# Side-chain changes in a nanobody designed against a UPF0058 family protein

The target was a UPF0058 family protein from Natrialbaceae, possibly a single domain of it, and the starting design was a nanobody (VHH) of 114 residues. No experimental measurements were used, so every structure and binding effect described here is a computational prediction.

Target sequence: MKKQSLVYMHGLLVQIRNELRDCGDVPADAYGEYDERNVSPMSVHRRKGAHGEAIGLLGEGILRTIAHQRDENELEKRERPLPSRVDGWELPDQ

Starting design: QVQLVESGGGLVQAGGSLRLSCAASGSTDNIIVEGWYRQAPGKQRELVAAIILKVLIVYADSVKGRFTLSRDNAKNTVYLQMNSLKPEDTAVYYCNVFQNGFYWGQGTQVTVSS

The two are predicted to dock like this:
Amino acid sequence: MKKQSLVYMHGLLVQIRNELRDCGDVPADAYGEYDERNVSPMSVHRRKGAHGEAIGLLGEGILRTIAHQRDENELEKRERPLPSRVDGWELPDQ
Amino acid sequence: QVQLVESGGGLVQAGGSLRLSCAASGSTDNIIVEGWYRQAPGKQRELVAAIILKVLIVYADSVKGRFTLSRDNAKNTVYLQMNSLKPEDTAVYYCNVFQNGFYWGQGTQVTVSS
């Protein structure tokens, strides 16, 4: 996967994490490992592998945050849509 | 709004298989996350398998190699194929969609007897 595509995905996942923090409870340490790596989407000079690792850690934190939510079908009243895709994104083999 | 209809749970012997289905209807554009979570009595709800942005699939370590998440885009339905089931897989399984909020199914019981 191209580095620029990883940087875009990294940024989108950060936005999703931020929106999830606004929606409800966040488990302790959901993003602890991500924070420890100190690699943000703006760290454009860091190597491609560092962004790939950050994406994995963010993905796990996002999914743990969702699992932690208690209220079913309770809508957050949001005035604008959440981001839902990154143009040009190609998923590597898992 | 998104409506979720779950099906496919039940009682099965260890080593057996089940296939869970989650059909989504309503305003299903811009789905961020869709997948399956489970909760056993006295435990917190935990990830089983989910797909982020329709491209990144993540499995819990405890189910890797045994469970498969797939999506039928035409039916807007997510499937969880559960093979080699173990008693510790016993739980209520919840379908989830994260979009402009959290949408959860009502839950379907999966019971694996030894």

Residues are numbered sequentially along each chain, not by an antibody numbering scheme. The nanobody lay against a largely hydrophobic, helical surface. Target L63 was surrounded by binder L47 of the framework and A50, I52 and V58 of CDR2, while target I66 met binder V33 of CDR1, F98 and F102 of CDR3, and framework Y37 and W104. Binder I32, L53 and V55 reached a patch that included target M9, L12 and I16. Binder Y37 and R45 hydrogen-bonded to the target backbone, Y37 at L63 and R45 at A67 and Q69.

Each trial mutated the best design so far, called the reference, and was compared with it. The starting design was the first reference.

Trial 1. The mutations were N30S/N96Y. Binder N30, in CDR1, had formed a hydrogen bond with target S84, and N96, in CDR3, had only grazed target I66. The double substitution was predicted to reduce affinity for the target, and it was not kept. No reliable pose emerged. Serine may have been too short to preserve the hydrogen bond, or tyrosine too large for its site, but the pair could not distinguish these possibilities.

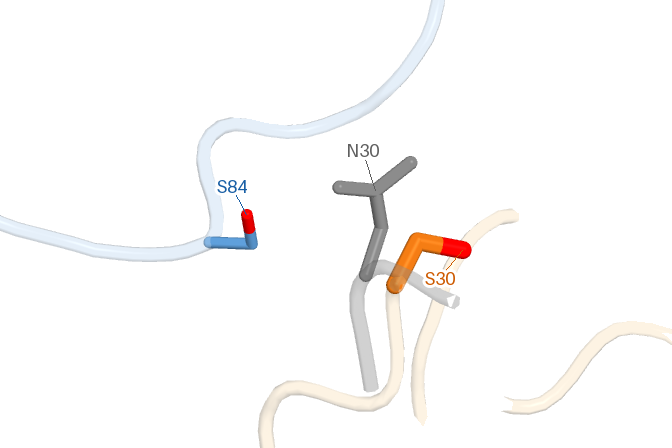
N30S near target S84, overlaid on the earlier pose, with the old side chain gray, the new one orange and the target blue. Here and below, any dashes link polar atoms that lie close in one sampled model; the text follows the consensus of the predictions, so the two can differ.

Trial 2. In L53K/Y103I, one mutation fell in CDR2 and one in CDR3. Binder L53 had rested against target L12, I16 and S84, whereas Y103 had no consistent contact. The predicted outlook for binding was negative, and the starting design remained the reference. The variant could not be placed with confidence. A charged lysine among hydrocarbon side chains is a plausible liability, although Y103I may also have contributed.

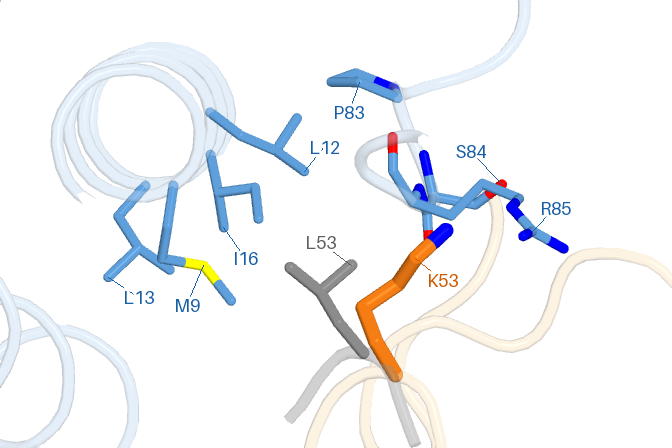
L53K overlaid on the earlier pose, with target M9, L12, L13, I16 and S84.

Trial 3. L56D put an acidic side chain at a CDR2 position that had made no steady contact with the target. Per the model, it probably impaired recognition, and it was discarded. The pose was uncertain, so contacts offered no explanation. Leucine may have helped to shape the loop, or the charge may have been unwelcome near a hydrophobic surface.

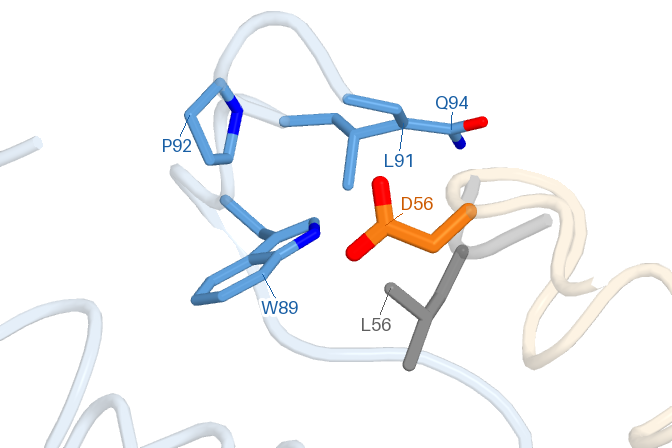
L56D overlaid on the earlier pose, with target W89, L91, P92 and Q94.

Trial 4. L56F replaced the same leucine, which had no regular target partner, with an aromatic residue. According to the structural model, this decreased binding, and L56 stayed. Again there was no dependable pose. Since both a charged and a larger hydrophobic replacement lost ground, hydrophobicity alone was evidently insufficient, and the shape of leucine may have mattered.

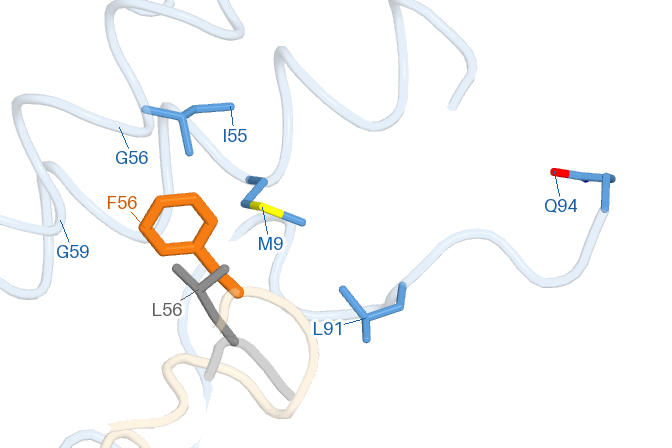
L56F with target M9, I55, G56, G59 and L91.

Trial 5. A50L/V58L enlarged two CDR2 residues that had both lain against target L63. The prediction was that the pair might render the binder less potent than the reference, and neither mutation was retained. The complex was not confidently modelled. Adding bulk twice around the same target leucine could have crowded it, though neither mutation was tested separately.

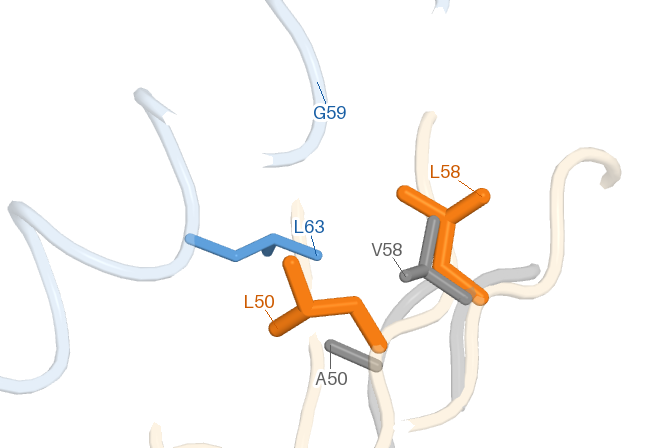
A50L/V58L overlaid on the earlier pose, with target G59 and L63.

Trial 6. V58I added one methylene group to the CDR2 valine that had touched target L63. The computed result was that this variant might well bind more tightly, and it became the reference. The pose shifted, and binder I58 now reached target G59 as well as L63. Glycine has no side chain and leaves a shallow hollow on a helix. Isoleucine probably extended into that hollow while retaining the branching of valine close to the backbone.

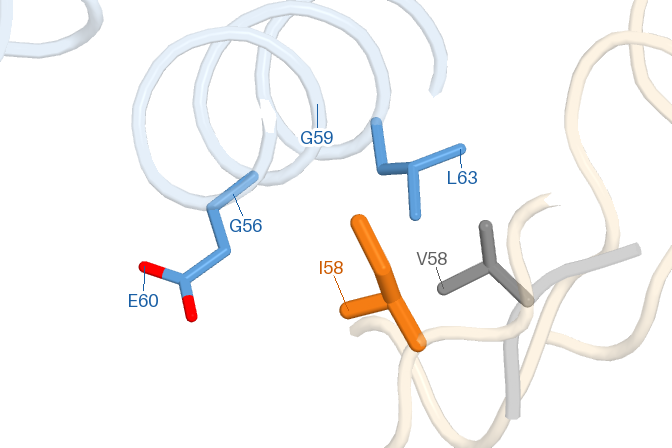
V58I with target G56, G59, E60 and L63.

Trial 7. N96Y was made by itself on the V58I design, where binder N96 still just brushed target I66. The substitution was predicted to reduce affinity greatly and was dropped. No credible pose was found. A residue that makes little contact need not have free space around it, and the tyrosine ring may have obstructed the approach of the target helix. This mutation could therefore have accounted for the loss in trial 1, although the backgrounds differed.

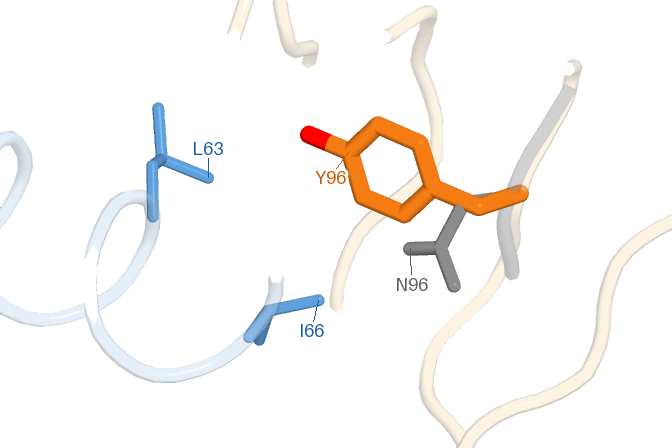
N96Y overlaid on the earlier pose, with target L63 and I66.

Trial 8. A50V/F102L altered CDR2 and CDR3 together. Binder A50 had contacted target L63, and F102 had spread across target L20, I66, Q69 and N73. The modelled binding outlook was strongly negative, so the V58I design stood. The binding arrangement was unresolved. Both variants that enlarged A50 had now fared poorly, which suggested a tight site, but removal of the broad ring at 102 was an equally possible cause.

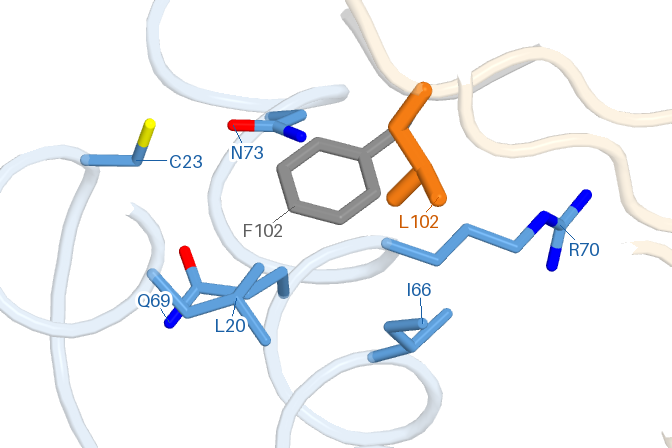
F102L overlaid on the earlier pose, with target L20, C23, I66, Q69 and N73.

Trial 9. V55P changed a CDR2 residue that had lain against target M9. Per the model, recognition was probably impaired, and valine was kept. No pose could be trusted. Proline restricts the backbone and lacks an amide hydrogen, so it may have distorted the loop that presents the neighbouring binder residues.

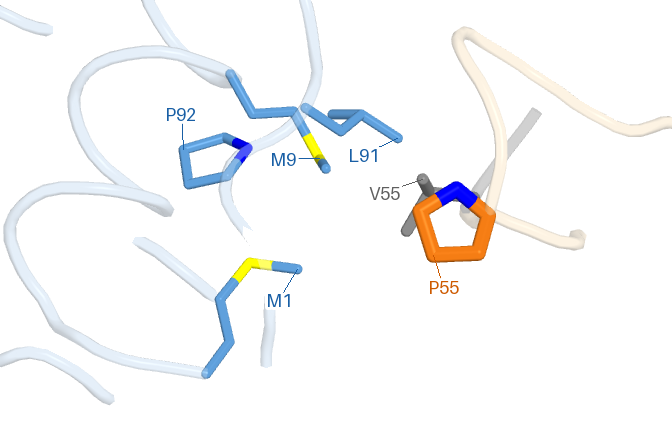
V55P with target M1, M9, L91 and P92.

Trial 10. I52L/L53R changed adjacent CDR2 residues. Binder I52 had touched target G59 and L63, and L53 had touched target M9, L12 and I16. According to the structural model, binding decreased sharply, and the pair was rejected. The variant had no well-defined pose. Arginine, like lysine in trial 2, brought a charge to a nonpolar patch, but this trial alone could not apportion the loss.

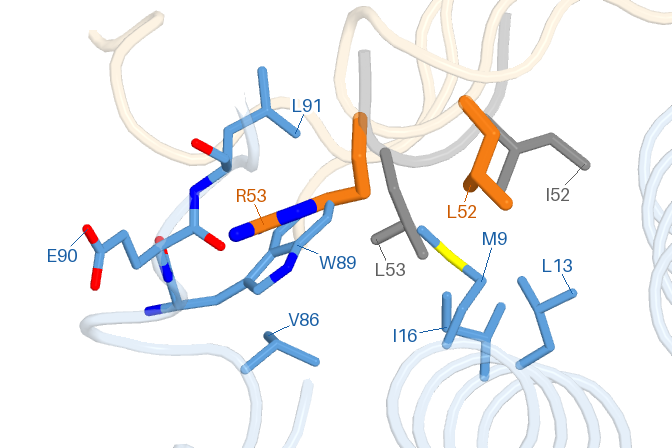
I52L/L53R overlaid on the earlier pose, with target M9, L13, I16, V86 and W89.

Trial 11. N100D exchanged an amide for a carboxylate in CDR3, at a position without any persistent target contact. The model indicated that this might make the binder less potent, and the reference was unchanged. The pose was doubtful, and contacts did not account for the result. A change of charge can matter even when size is conserved.

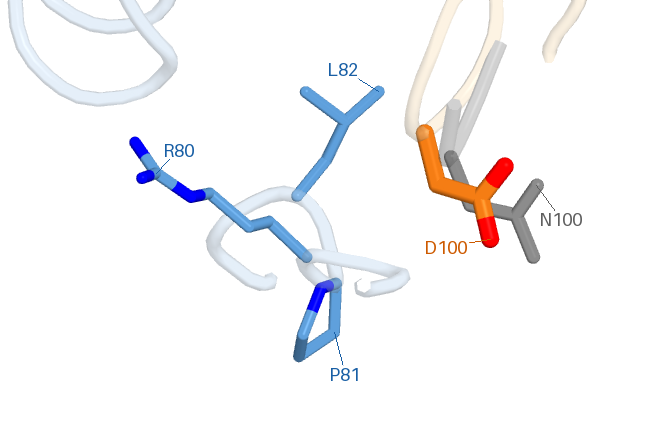
N100D overlaid on the earlier pose, with target R80, P81 and L82.

Trial 12. I52L was made singly, moving the branch point of the side chain that had met target G59 and L63. Taken alone, the variant was computed to be a probable tighter binder, and the V58I/I52L design became the reference. Binder L52 kept target G59 and exchanged L63 for L13. Elsewhere, binder V33 gained contact with target L63, and binder L53 with target L13. Leucine apparently fitted better between the two target helices and let its neighbours settle. The result also pointed to L53R as the source of the large loss in trial 10.

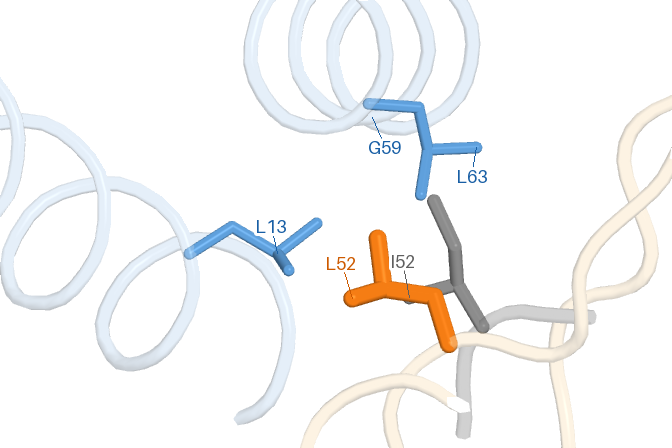
I52L with target L13, G59 and L63.

Trial 13. The mutations were L52P/N96D. Binder L52 had contacted target L13 and G59, while N96 remained at the fringe of target I66. The double substitution was predicted to reduce affinity severely and was not carried forward. No convincing pose was obtained. Proline could have bent CDR2 and removed the reach of leucine, and aspartate could have placed a charge beside a hydrophobic residue. Either or both may have been responsible.

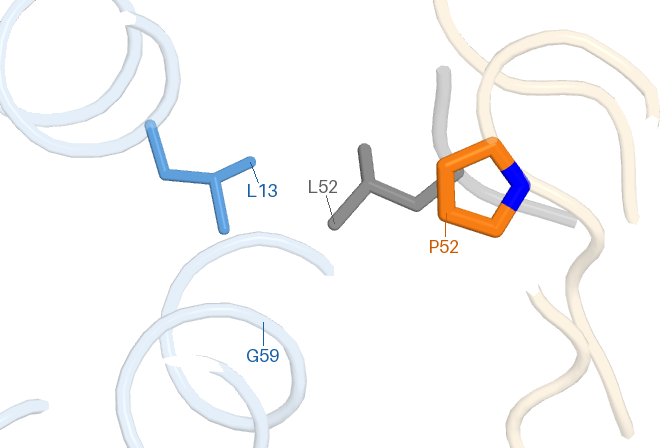
L52P overlaid on the earlier pose, with target L13 and G59.

Trial 14. L53S/F102L made two side chains smaller. Binder L53 had packed against target L12 and L13, and F102 against target L20, I66, Q69 and L75. The computed outlook for binding was negative, and the reference was retained. S53 scarcely reached target L12, and L102 held only target I66. Binder I32, V33 and F98 also lost their contacts with target L82, L63 and I66, respectively. The interface had thinned in both regions, probably because less hydrophobic surface was covered, though the share due to each mutation was unknown.

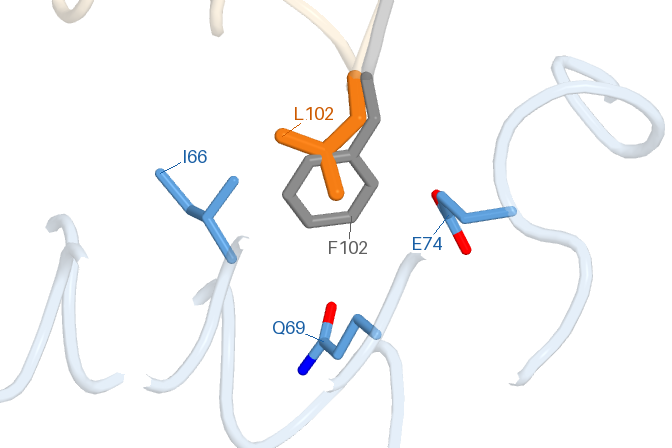
F102L with target I66, Q69 and E74, with the earlier binder laid onto the new pose.

Trial 15. I58V restored the original valine where binder I58 had been touching target G59, E60 and L63. Per the model, this probably impaired recognition, so isoleucine stayed. V58 kept target E60 and L63 but lost G59, while binder F98 picked up target L75. This mirrored trial 6 and strengthened the inference that reaching the glycine was what made isoleucine useful.

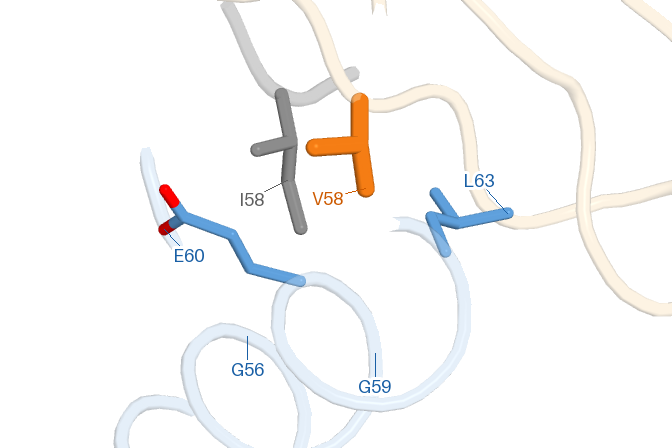
I58V with target G56, G59, E60 and L63.

Trial 16. L53I substituted an isomer for the leucine that had rested on target L12 and L13. According to the structural model, binding decreased, and the mutation was set aside. The pose moved. I53 touched target M9, L12 and L13, and binder L52 gained target I62, but binder V33 lost target L63. Branching nearer the backbone may have tilted the nanobody away from its central contact. New contacts evidently did not guarantee a better predicted fit.

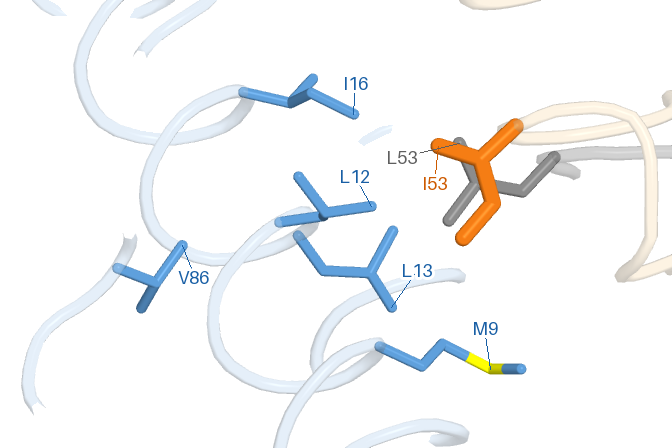
L53I with target M9, L12, L13, I16 and V86.

Trial 17. V55S put a small polar residue in place of the valine, which in this reference lay against target L91. The variant was predicted to be about as potent as the reference, which it did not replace. S55 only skimmed target M9. In a shifted pose, binder R45 formed a salt bridge with target D71, binder L52 reached target I62, and binder L53 reached target I16. These gains may have offset the lost packing. Together with trial 9, this suggested that backbone freedom mattered more at position 55 than a hydrophobic side chain.

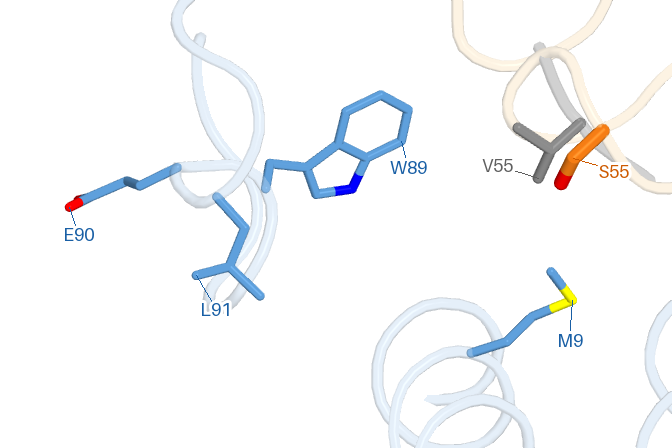
V55S with target M9, W89, E90 and L91.

Trial 18. F98L/F102Y changed both phenylalanines of CDR3. Binder F98 had contacted target L20 and I66, and F102 had contacted target L20, I66, Q69 and L75. The model suggested that the variant might well bind more tightly, and it became the reference. L98 kept the old contacts and added target L82, while Y102 kept the same partners as phenylalanine. The more flexible leucine may have nestled better among aliphatic side chains, and tyrosine preserved the ring while adding a hydroxyl suited to a partly polar edge. Neither mutation could be credited individually.

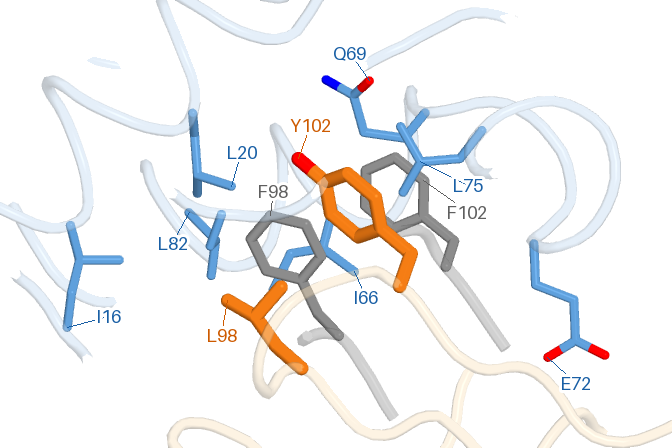
F98L/F102Y with target I16, L20, I66, Q69, L75 and L82.

Trial 19. V33I lengthened the CDR1 residue that had bridged target L63 and I66. The substitution was predicted to reduce affinity, and valine was retained. I33 touched only target L63, and binder L98 also lost target I66. The added methylene probably acted as a wedge in a site that was already full, in contrast to the same exchange at position 58.

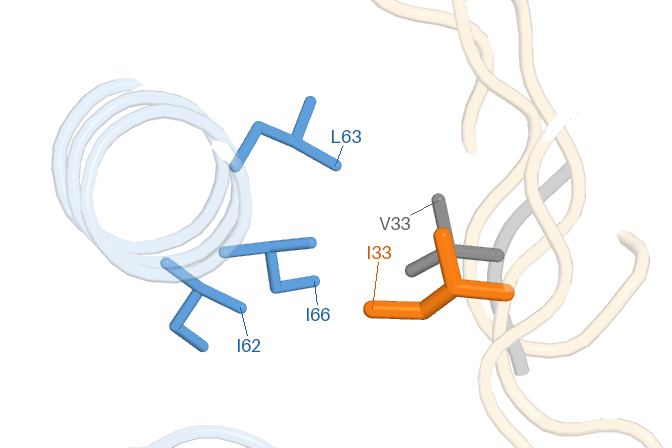
V33I with target I62, L63 and I66.

The best design overall was that of trial 18, carrying I52L/V58I/F98L/F102Y. Its predicted binding was far better than that of the starting design, although the modelled interface was only moderately confident.

Final design: QVQLVESGGGLVQAGGSLRLSCAASGSTDNIIVEGWYRQAPGKQRELVAAILLKVLIIYADSVKGRFTLSRDNAKNTVYLQMNSLKPEDTAVYYCNVLQNGYYWGQGTQVTVSS

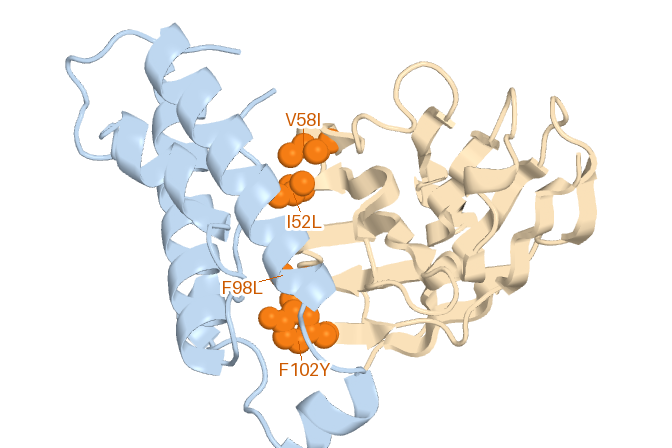
The whole final complex, with the target pale blue, the binder pale orange and the side chains that differ from the start as orange spheres.

For this target, the predictions favored closely fitted hydrophobic side chains around the helix bearing G59, L63 and I66. On the binder, that meant leucine at 52 and isoleucine at 58 over target G59 and L63, valine at 33 between target L63 and I66, and leucine at 53 against target L12 and L13. In CDR3, the favored combination was leucine at 98 with tyrosine at 102, covering target L20, I66, L75 and L82. Both variants with leucine at 102 lost ground, though each carried a second mutation. Framework Y37 and R45 supplied hydrogen bonds to the target backbone, and R45 finally paired with target D71. These residues, like binder I32, L47 and W104, formed part of the interface but were never varied.

The predictions disfavored extra bulk at binder positions 33 and 96, aspartate or phenylalanine at 56, aspartate at 100, isoleucine at 53, proline at 55 and, in the one comparison available, arginine at 53. Evidence from paired mutations also argued, less firmly, against enlarging A50, placing lysine or serine at 53, or placing proline at 52. Position 55 tolerated serine. Overall, the models preferred small adjustments of shape that kept target L63 and I66 covered.